Q: The target is a DUF2533 domain-containing protein from Bacillales, or possibly one domain of it: MSVHKDLINHAANQNKTYQVFQELDQQRENYIEEAVELCKQGLPFSTDKINEVTNRMNKINLRFVPTRKNVTIEMVREYVKSLTNQQ

The starting design is a 91-residue minibinder: SDDDKPNKLSFILREKREEREFIERIIKALIKIIRVLEYPEKNNIPVDEELVKEIWRLLIKIDNDPDIDAEEMERILEEILEILRKILKSN

The two are predicted to dock like this:
């Protein structure tokens, strides 16, 4: 087995893991946007889906993959409040 | 003050863009390694093995050296890309 095949397999495995992180990070962003939109409308919202994805992302162990913070209901409310104050 | 806390959502959202772009550069370099080396490997086309070993050394360094910061990581990625260009010109 050549060094080439080992290198290709290593690069492919790392690439797959980085892509999983990016997919989860996009899913997390979509859930944040959903919570923010509900908050803007004065409707009930939750951050549970955001934080379930966050926890899955934080289990990825690969160089330069950042840890993501949990998002609280208050963080969403403060963010939405800051948007209206900018008008 | 409370306004400077890194827990604010606006702060979290802004940092995410830079981190995401950095990960995308890593992904692109890894894909390039695969694309450049996969065809010669499958077709038994000779490649300069010292260049391949140097790419391998750089990837192992990234995996194992905790002192590499983002700037050094970008330099290593550029070095990998330069080695890949040499491999392409040799074939």
């Amino acid at each position: 087995m050549s060094v080439h095949k080992d290198l290709i397999n290593h690069a492919a495995n790392q690439n797959k893991t980085y892509q999983v992180f990016q997919e989860l990070d996009q899913q997390r962003e979509n859930y944040i946007e959903e919570a923010v939109e509900l908050c803007k409308q004065g409707l009930p919202f939750s951050t549970d889906k955001i934080n379930e994805v966050t926890n899955r992302m934080n289990k990825i162990n690969l160089r330069f993959v950042p840890t993501r913070k949990n998002v609280t209901i208050e963080m969403v409310r403060e963010y939405v409040k800051s948007l209206t104050n900018q008008q | 003050s409370d306004d400077d806390k890194p827990n604010k959502l606006s702060f979290i959202l802004r940092e995410k863009r830079e981190e995401r772009e950095f990960i995308e550069r890593i992904i692109k370099a890894l894909i390039k390694i695969i694309r450049v080396l996969e065809y010669p490997e499958k077709n038994n086309i000779p490649v300069d093995e010292e260049l391949v070993k140097e790419i391998w050394r750089l990837l192992i360094k990234i995996d194992n050296d905790p002192d590499i910061d983002a700037e050094e990581m970008e330099r290593i990625l550029e070095e990998i890309l330069e080695i890949l260009r040499k491999i392409l010109k040799s074939n």

Where do they meet?

A: Binder helices 2 and 3 lie along the target helix bearing His4, Leu7, His10 and Tyr18, and reach the target's loop around Phe64. Binder helix 1 and the following loop sit near target Asp25, Glu29, Ile32 and Tyr79. All structures and changes in binding here are computed predictions, with no measurement to confirm them.

Q: What do the binder edits Leu13Ile, Arg14His and Glu15Ser do?

A: Together they are predicted to improve binding. Ile13, ending helix 1, keeps leucine's contact with target Tyr79 and adds Ile32, Met75 and a backbone hydrogen bond to Arg28. In the loop, where neither old residue had a steady partner, His14 hydrogen-bonds to target Glu29 and Tyr79, and Ser15 to Asp25, Glu29 and Arg68. Removing glutamate beside these target acids plausibly eases repulsion. This variant becomes the current lead.

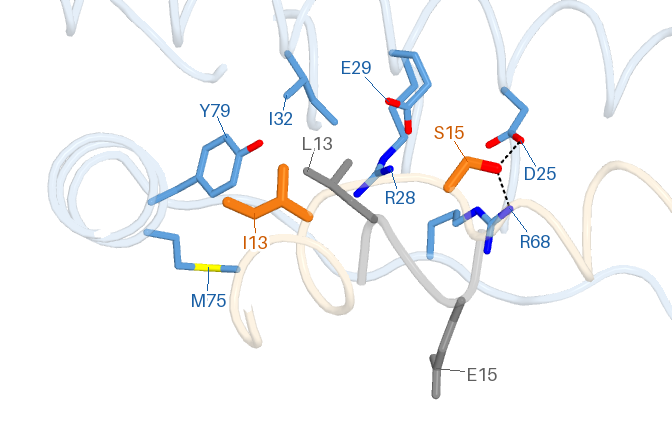
Leu13Ile and Glu15Ser near target Asp25, Glu29, Ile32 and Tyr79, with old side chains gray, new ones orange and target residues blue. In every panel, a dashed line is a polar contact in that particular model; some don't hold up in repeat predictions, and the text doesn't count them.

Q: What about Ile26Thr, Leu30Ile and Leu37Val, in helix 2?

A: Predicted binding is reduced. Thr26 and Ile30 keep their partners, including target Tyr18, while the shorter Val37 trades target Leu7 for His4. Polar threonine may suit the aromatic ring less well. The current lead stays.

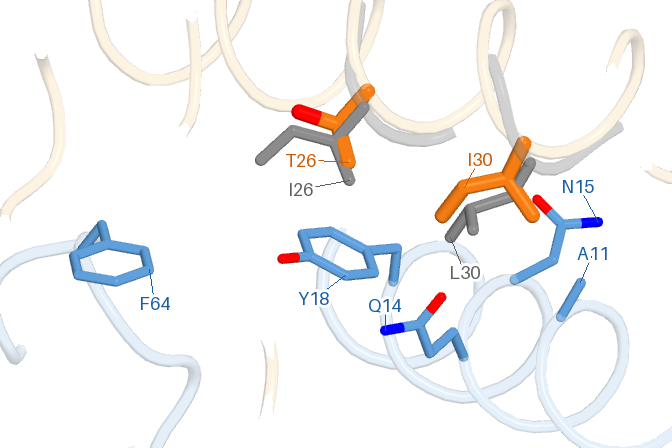
Leu30Ile and Ile26Thr beside target Ala11, Gln14, Asn15 and Tyr18.

Q: And Asn7Gln, Ile12Trp and Arg20His?

A: Predicted binding is essentially unchanged, so they are not kept. Gln7 gives up asparagine's contacts with target Tyr79 and Ser82. Meanwhile Trp12 reaches target Lys69 and Met75, and His20 hydrogen-bonds to target Gln22, where the old residues made only glancing contacts. Gains and losses may cancel.

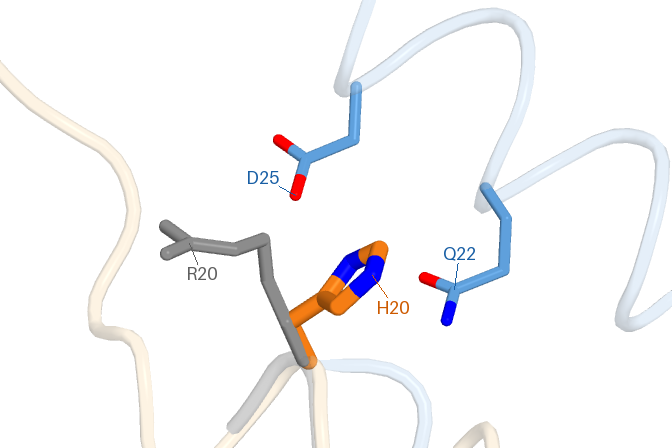
Arg20His near target Gln22 and Asp25.

Q: How do Leu30Asn, Asp63Glu and Ile68Asp fare?

A: They are predicted to impair binding and are dropped. Asn30 hydrogen-bonds to target Asn15 but leaves Gln14 and Tyr18. Glu63, in helix 3, loses aspartate's hydrogen bond to target Gln14. The loop residue Asp68 forms a salt bridge with target Arg63 but abandons Phe64, so new polar bonds may not repay the lost packing.

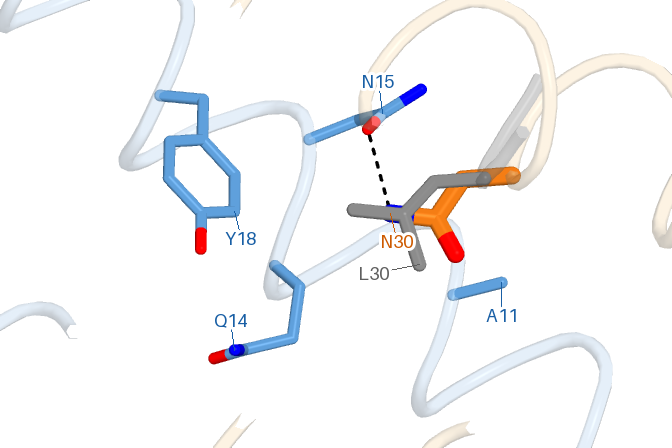
Leu30Asn among target Ala11, Gln14, Asn15 and Tyr18.

Q: What follows from Ser15Glu, Glu38Arg and Glu49His?

A: Predicted binding is reduced, and the current lead stands. Restoring glutamate at 15 erases serine's hydrogen bonds to target Asp25, Glu29 and Arg68, consistent with repulsion from the acids. Arg38 still only grazes target Ile8, and His49 gains target Val3.

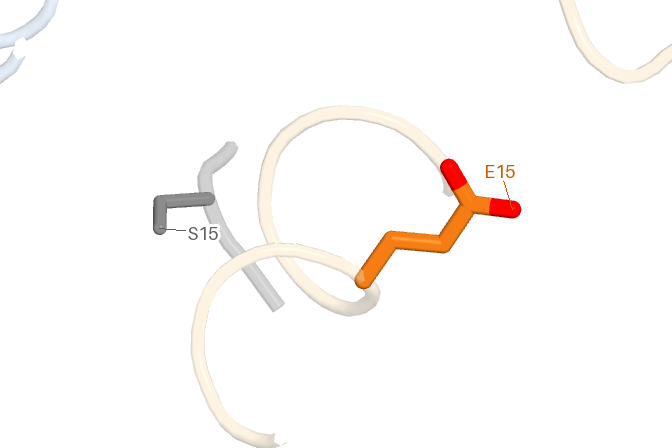
Ser15Glu, with the old binder overlaid on the new pose and no target residue close enough to draw.

Q: What of Ile26Phe, Met73Leu and Lys89Ala?

A: This set is predicted to impair binding severely and is discarded. Phe26 still meets target Tyr18, Leu73 in helix 4 still meets target Phe64, and position 89 has no steady partner either way. These contacts do not explain so large a drop.

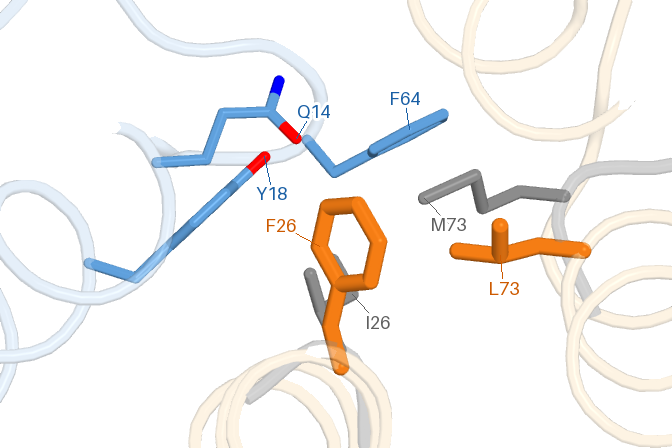
Ile26Phe and Met73Leu near target Gln14, Tyr18 and Phe64.

Q: And Asn7Ser, Ile26Thr and Met73Lys?

A: Predicted binding is greatly reduced, so none is kept. Ser7 loses target Tyr79 and Ser82, while Thr26 stays against target Tyr18. Lys73 only brushes target Phe64, which methionine rested against, and a charged side chain probably suits that spot poorly.

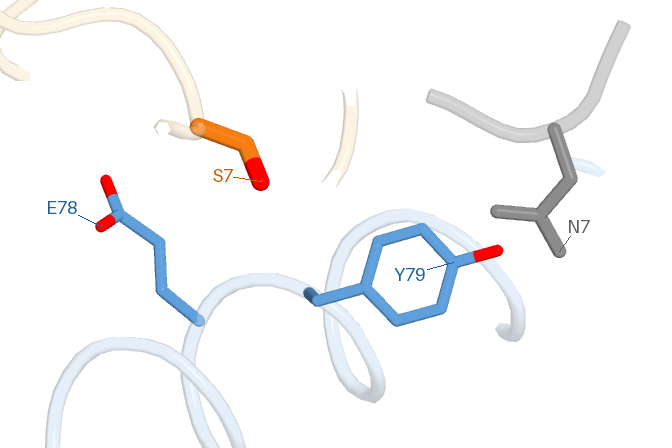
Asn7Ser near target Glu78 and Tyr79, with the old binder overlaid on the new pose.

Q: What happens with His14Trp, Leu37Ile and Ile68Trp?

A: The edits are predicted to impair binding and are set aside. Trp14 loses histidine's hydrogen bonds to target Glu29 and Tyr79, and neighboring Ser15 lets go of target Asp25, suggesting that bulk displaces the loop. Ile37 trades target Leu7 for His4. Trp68 keeps target Phe64 but loses the backbone bond to Arg63.

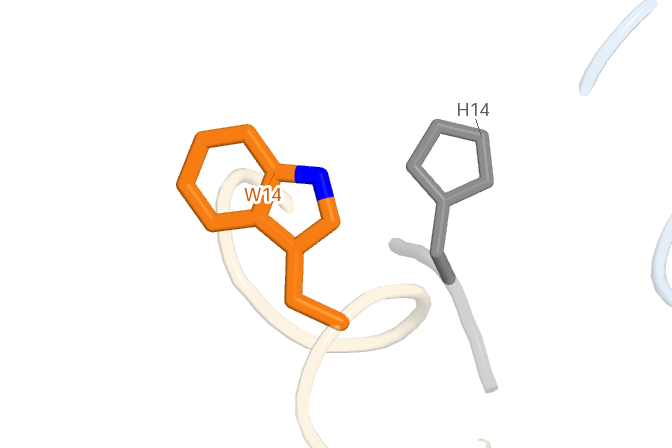
His14Trp, with the old binder overlaid on the new pose and no target residue within drawing range.

Q: How about Ile13Ala, Leu30Ala and Ile62Met?

A: Predicted binding is about the same, and the current lead remains. Ala13 loses all steady contact, Ala30 retains only target Ala11 and Asn15, and Met62 preserves the backbone bond to target Arg63. Binder Phe11 and Ile12 gain hydrophobic contacts, which may compensate.

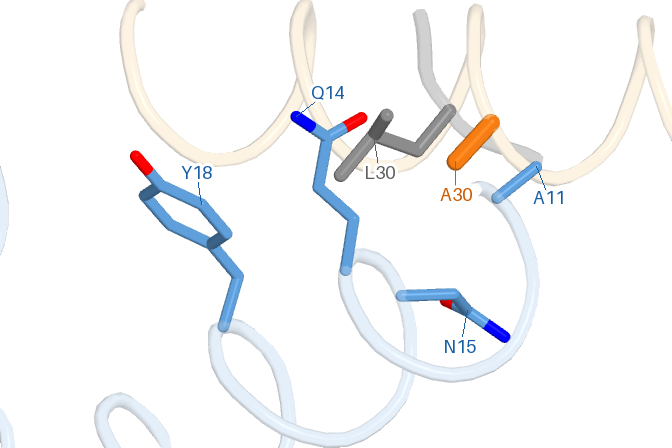
Leu30Ala facing target Ala11, Gln14, Asn15 and Tyr18.

Q: What do Ile34Val, Ile62Phe and Ile68Gln bring?

A: Predicted binding is reduced, so they are dropped. Val34 still covers target Ala11 and Ala12. Phe62 gains target Phe64 while Gln68 loses it, and both give up backbone hydrogen bonds to target Arg63, perhaps loosening the hold on that loop.

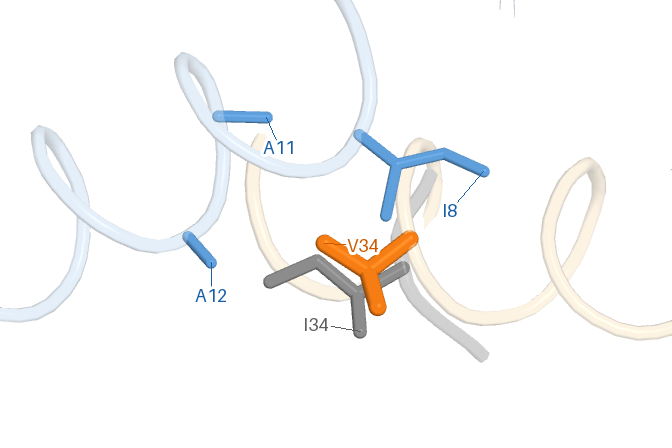
Ile34Val beside target Ile8, Ala11 and Ala12.

Q: And Ile13Tyr, Glu19Met and Ile26Phe?

A: They are predicted to impair binding sharply and are not adopted. Tyr13 leaves target Met75 and Tyr79 for Glu29 and Glu33, and binder His14 loses its hydrogen bonds. Met19, in helix 2, cannot form glutamate's salt bridge with target Arg68. Phe26 adds target Phe64 to Tyr18, apparently without making up the difference.

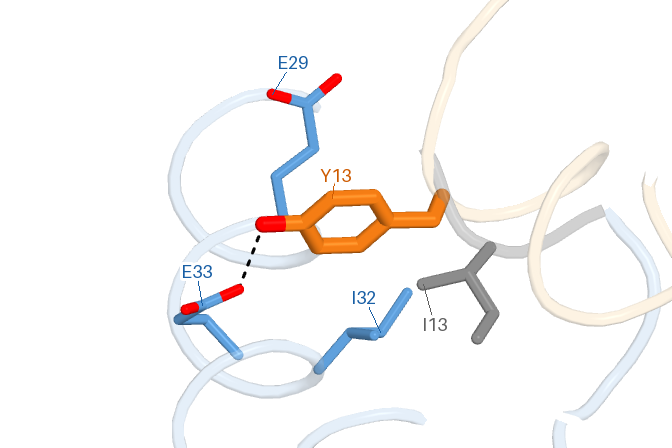
Ile13Tyr near target Glu29, Ile32 and Glu33, with the old binder overlaid on the new pose.

Q: What about Leu37Gly, Trp56Phe and Glu74His?

A: Predicted binding is greatly reduced, and the variant is discarded. Its placement is too uncertain to describe new contacts. Glycine removes the side chain that met target Leu7 and Ile8, and may destabilize helix 2. Phenylalanine lacks the ring NH that linked Trp56 to the backbone of target Val3. Glu74 had no steady partner.

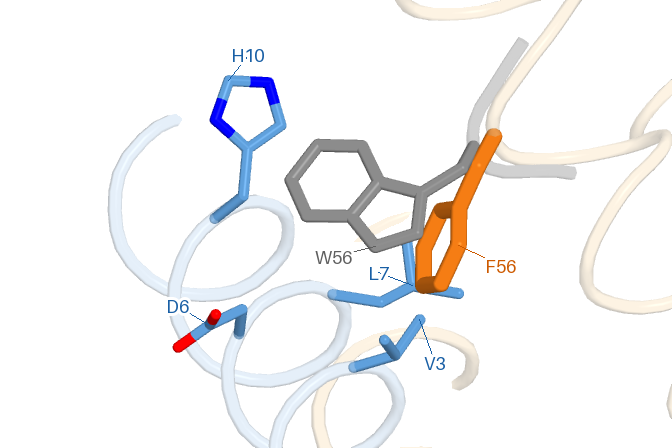
Trp56Phe near target Val3, Asp6, Leu7 and His10, with the variant overlaid on the earlier design's pose.

Q: How do Asn7Thr, Val47Ile and Val52Ala compare?

A: Predicted binding is improved, making this variant the current lead. The longer Ile47, in the loop after helix 2, settles against target His4, which valine only grazed. Ala52 withdraws from that histidine, possibly making room. Thr7 loses target Tyr79 and Ser82, so those contacts appear dispensable. No single edit can be credited.

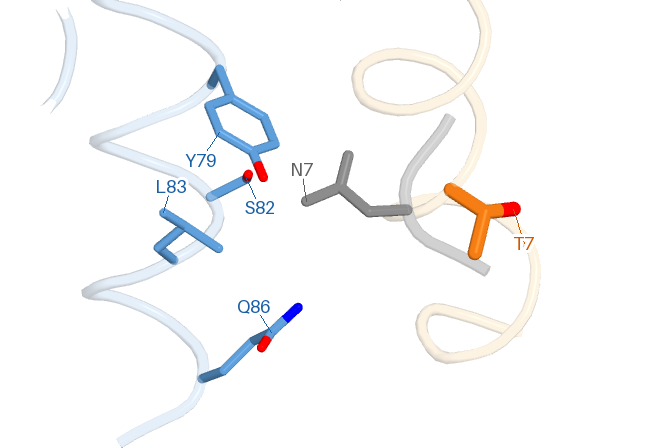
Asn7Thr near target Tyr79, Ser82, Leu83 and Gln86.

Q: What comes of Ile23Leu, Asp63Glu and Met73Leu?

A: These are predicted to impair binding, and the current lead holds. Leu23, in helix 2, keeps target Phe21 but exchanges Leu62 and Val65 for Tyr18. Glu63 preserves aspartate's bonds, while Leu73 keeps target Phe64 and loses Arg63. Reduced contact with the target's loop may be the cost.

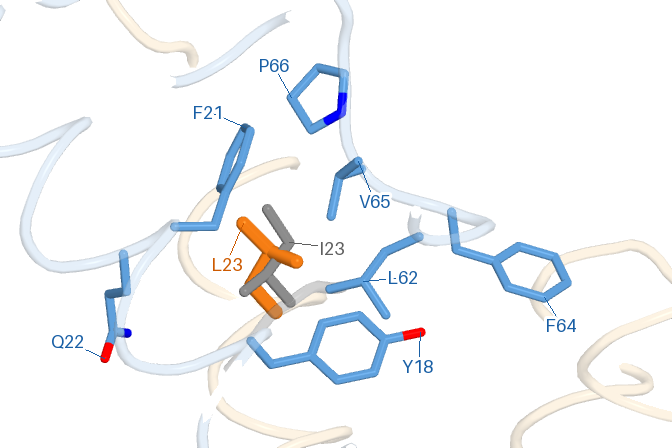
Ile23Leu among target Tyr18, Phe21, Leu62 and Val65.

Q: And Leu9Ala, Ile31Glu and Asp63Glu?

A: They leave predicted binding about unchanged and are not kept. Ala9 exchanges target Glu78 and Tyr79 for Met75. Glu31 turns a glancing contact with target Gln19 into a hydrogen bond. Glu63 bonds to target His10 but no longer to Gln14, which seems tolerable here.

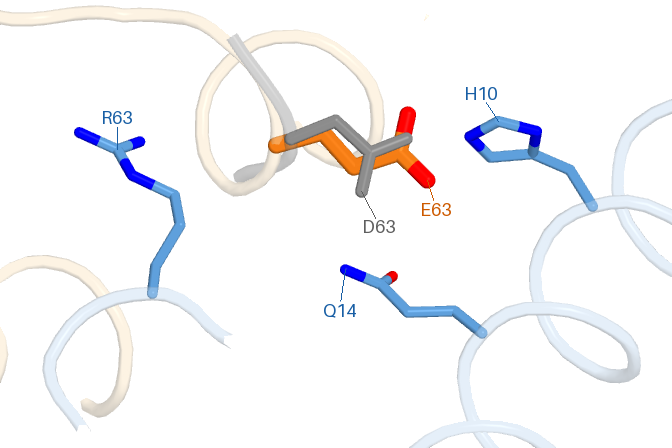
Asp63Glu near target His10, Gln14 and Arg63.

Q: What do Ile23Leu, Ile26Phe and Trp56Phe do?

A: Predicted binding is much reduced, so they are dropped. Leu23 again leaves target Leu62 and Val65. Phe26 keeps target Tyr18, and Phe56 keeps target Asp6, Leu7 and His10. Keeping the same partners need not mean keeping the same fit, though the contacts cannot identify the cause.

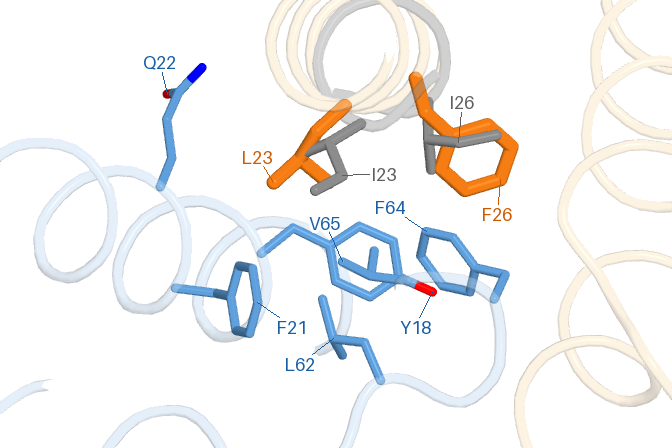
Ile23Leu and Ile26Phe near target Tyr18, Phe21, Phe64 and Val65.

Q: What about Ser10Phe, Ile23Phe and Ile34Leu?

A: The combination is predicted to impair binding greatly and is discarded. Phe10 gains firmer contact with target Tyr79, Phe23 swaps target Leu62 for Tyr18 and Pro66, and Leu34 adds target Ile8. Binder Phe22, Leu59 and Asp63 lose contacts, hinting that the new shapes disturb the wider fit.

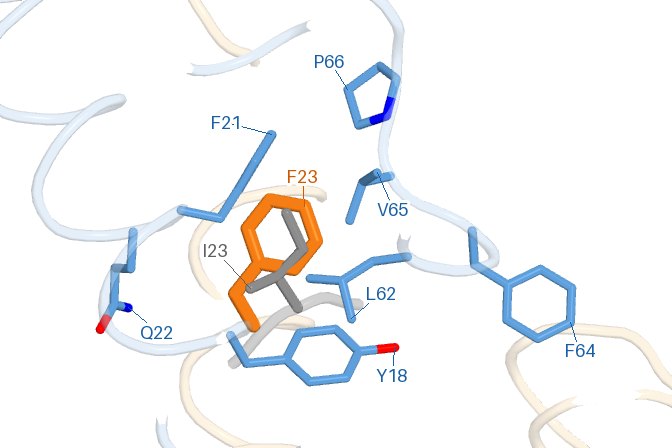
Ile23Phe among target Tyr18, Phe21, Val65 and Pro66.

Q: How do Ser10Tyr, Ile13Leu and Ser15Lys fare?

A: Predicted binding is reduced, and the current lead stays. Tyr10 leans on target Tyr79, but Leu13 loses target Met75 and Arg28. Lys15 loses serine's bonds to target Asp25 and Glu29 despite its complementary charge. Since glutamate also made no steady contact here, small size may matter more than charge.

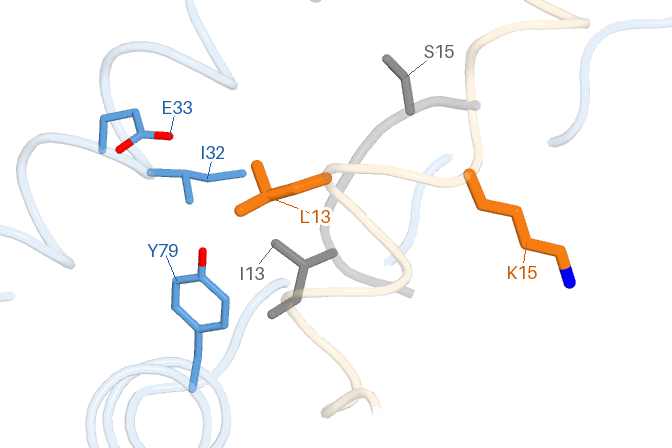
Ile13Leu and Ser15Lys near target Ile32, Glu33 and Tyr79, with the old binder overlaid on the new pose.

Q: And Ile27Ser, Leu59His and Ile68Val?

A: They are predicted to impair binding and are not kept. Ser27 hydrogen-bonds to target Asn15 but gives up isoleucine's contact with Tyr18, Gln19 and Gln22, a plausible cost. His59, like leucine, touches target His10 and bonds to Gln14. Val68 gains a backbone bond to target Arg63.

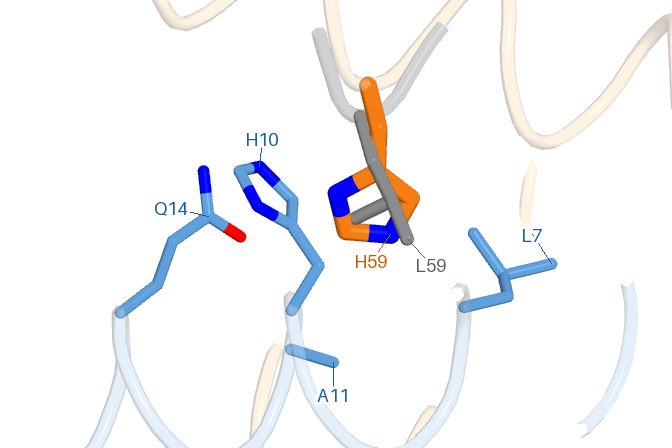
Leu59His beside target Leu7, His10, Ala11 and Gln14.

Q: Which design is best overall?

A: The one carrying Asn7Thr, Leu13Ile, Arg14His, Glu15Ser, Val47Ile and Val52Ala. Its predicted binding is improved over the start, and its interface is confidently modelled: SDDDKPTKLSFIIHSKREEREFIERIIKALIKIIRVLEYPEKNNIPIDEELAKEIWRLLIKIDNDPDIDAEEMERILEEILEILRKILKSN

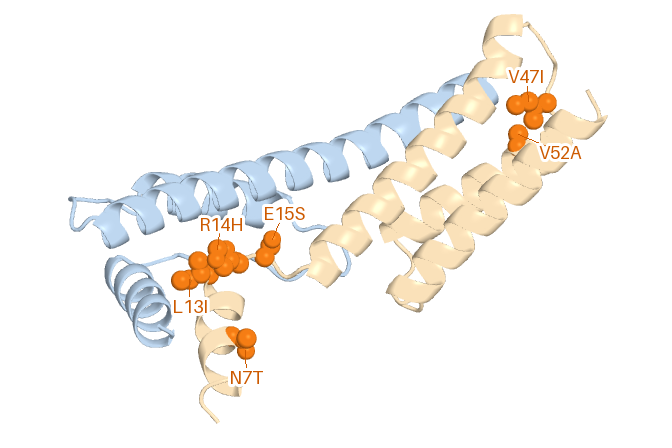
The final complex, with the target pale blue, the binder pale orange and side chains that differ from the start as orange spheres.

Q: What does this target want from a binder?

A: The edits came in groups, so preferences at single positions are inferences. The predictions favor histidine at binder position 14 and a small polar residue at 15, hydrogen-bonding around target Asp25, Glu29 and Tyr79, with Ile13 alongside.

They also favor well-fitted hydrophobic side chains: binder Ile23, Ile26 and Ile27 around target Tyr18 and Phe21; Ile34, Leu37 and Trp56 along the target's first helix; Ile47, paired with Ala52, at target His4; and Met73 at target Phe64. Binder Glu19 supplies a salt bridge to target Arg68, and backbone hydrogen bonds hold target Arg63.

Binder positions 9, 13 and 30 can accept alanine in some combinations. The predictions argue against long charged residues at 15, aromatic bulk at 13, 23 or 26, tryptophan at 14, and replacing Leu37, Trp56, Ile68 or Met73.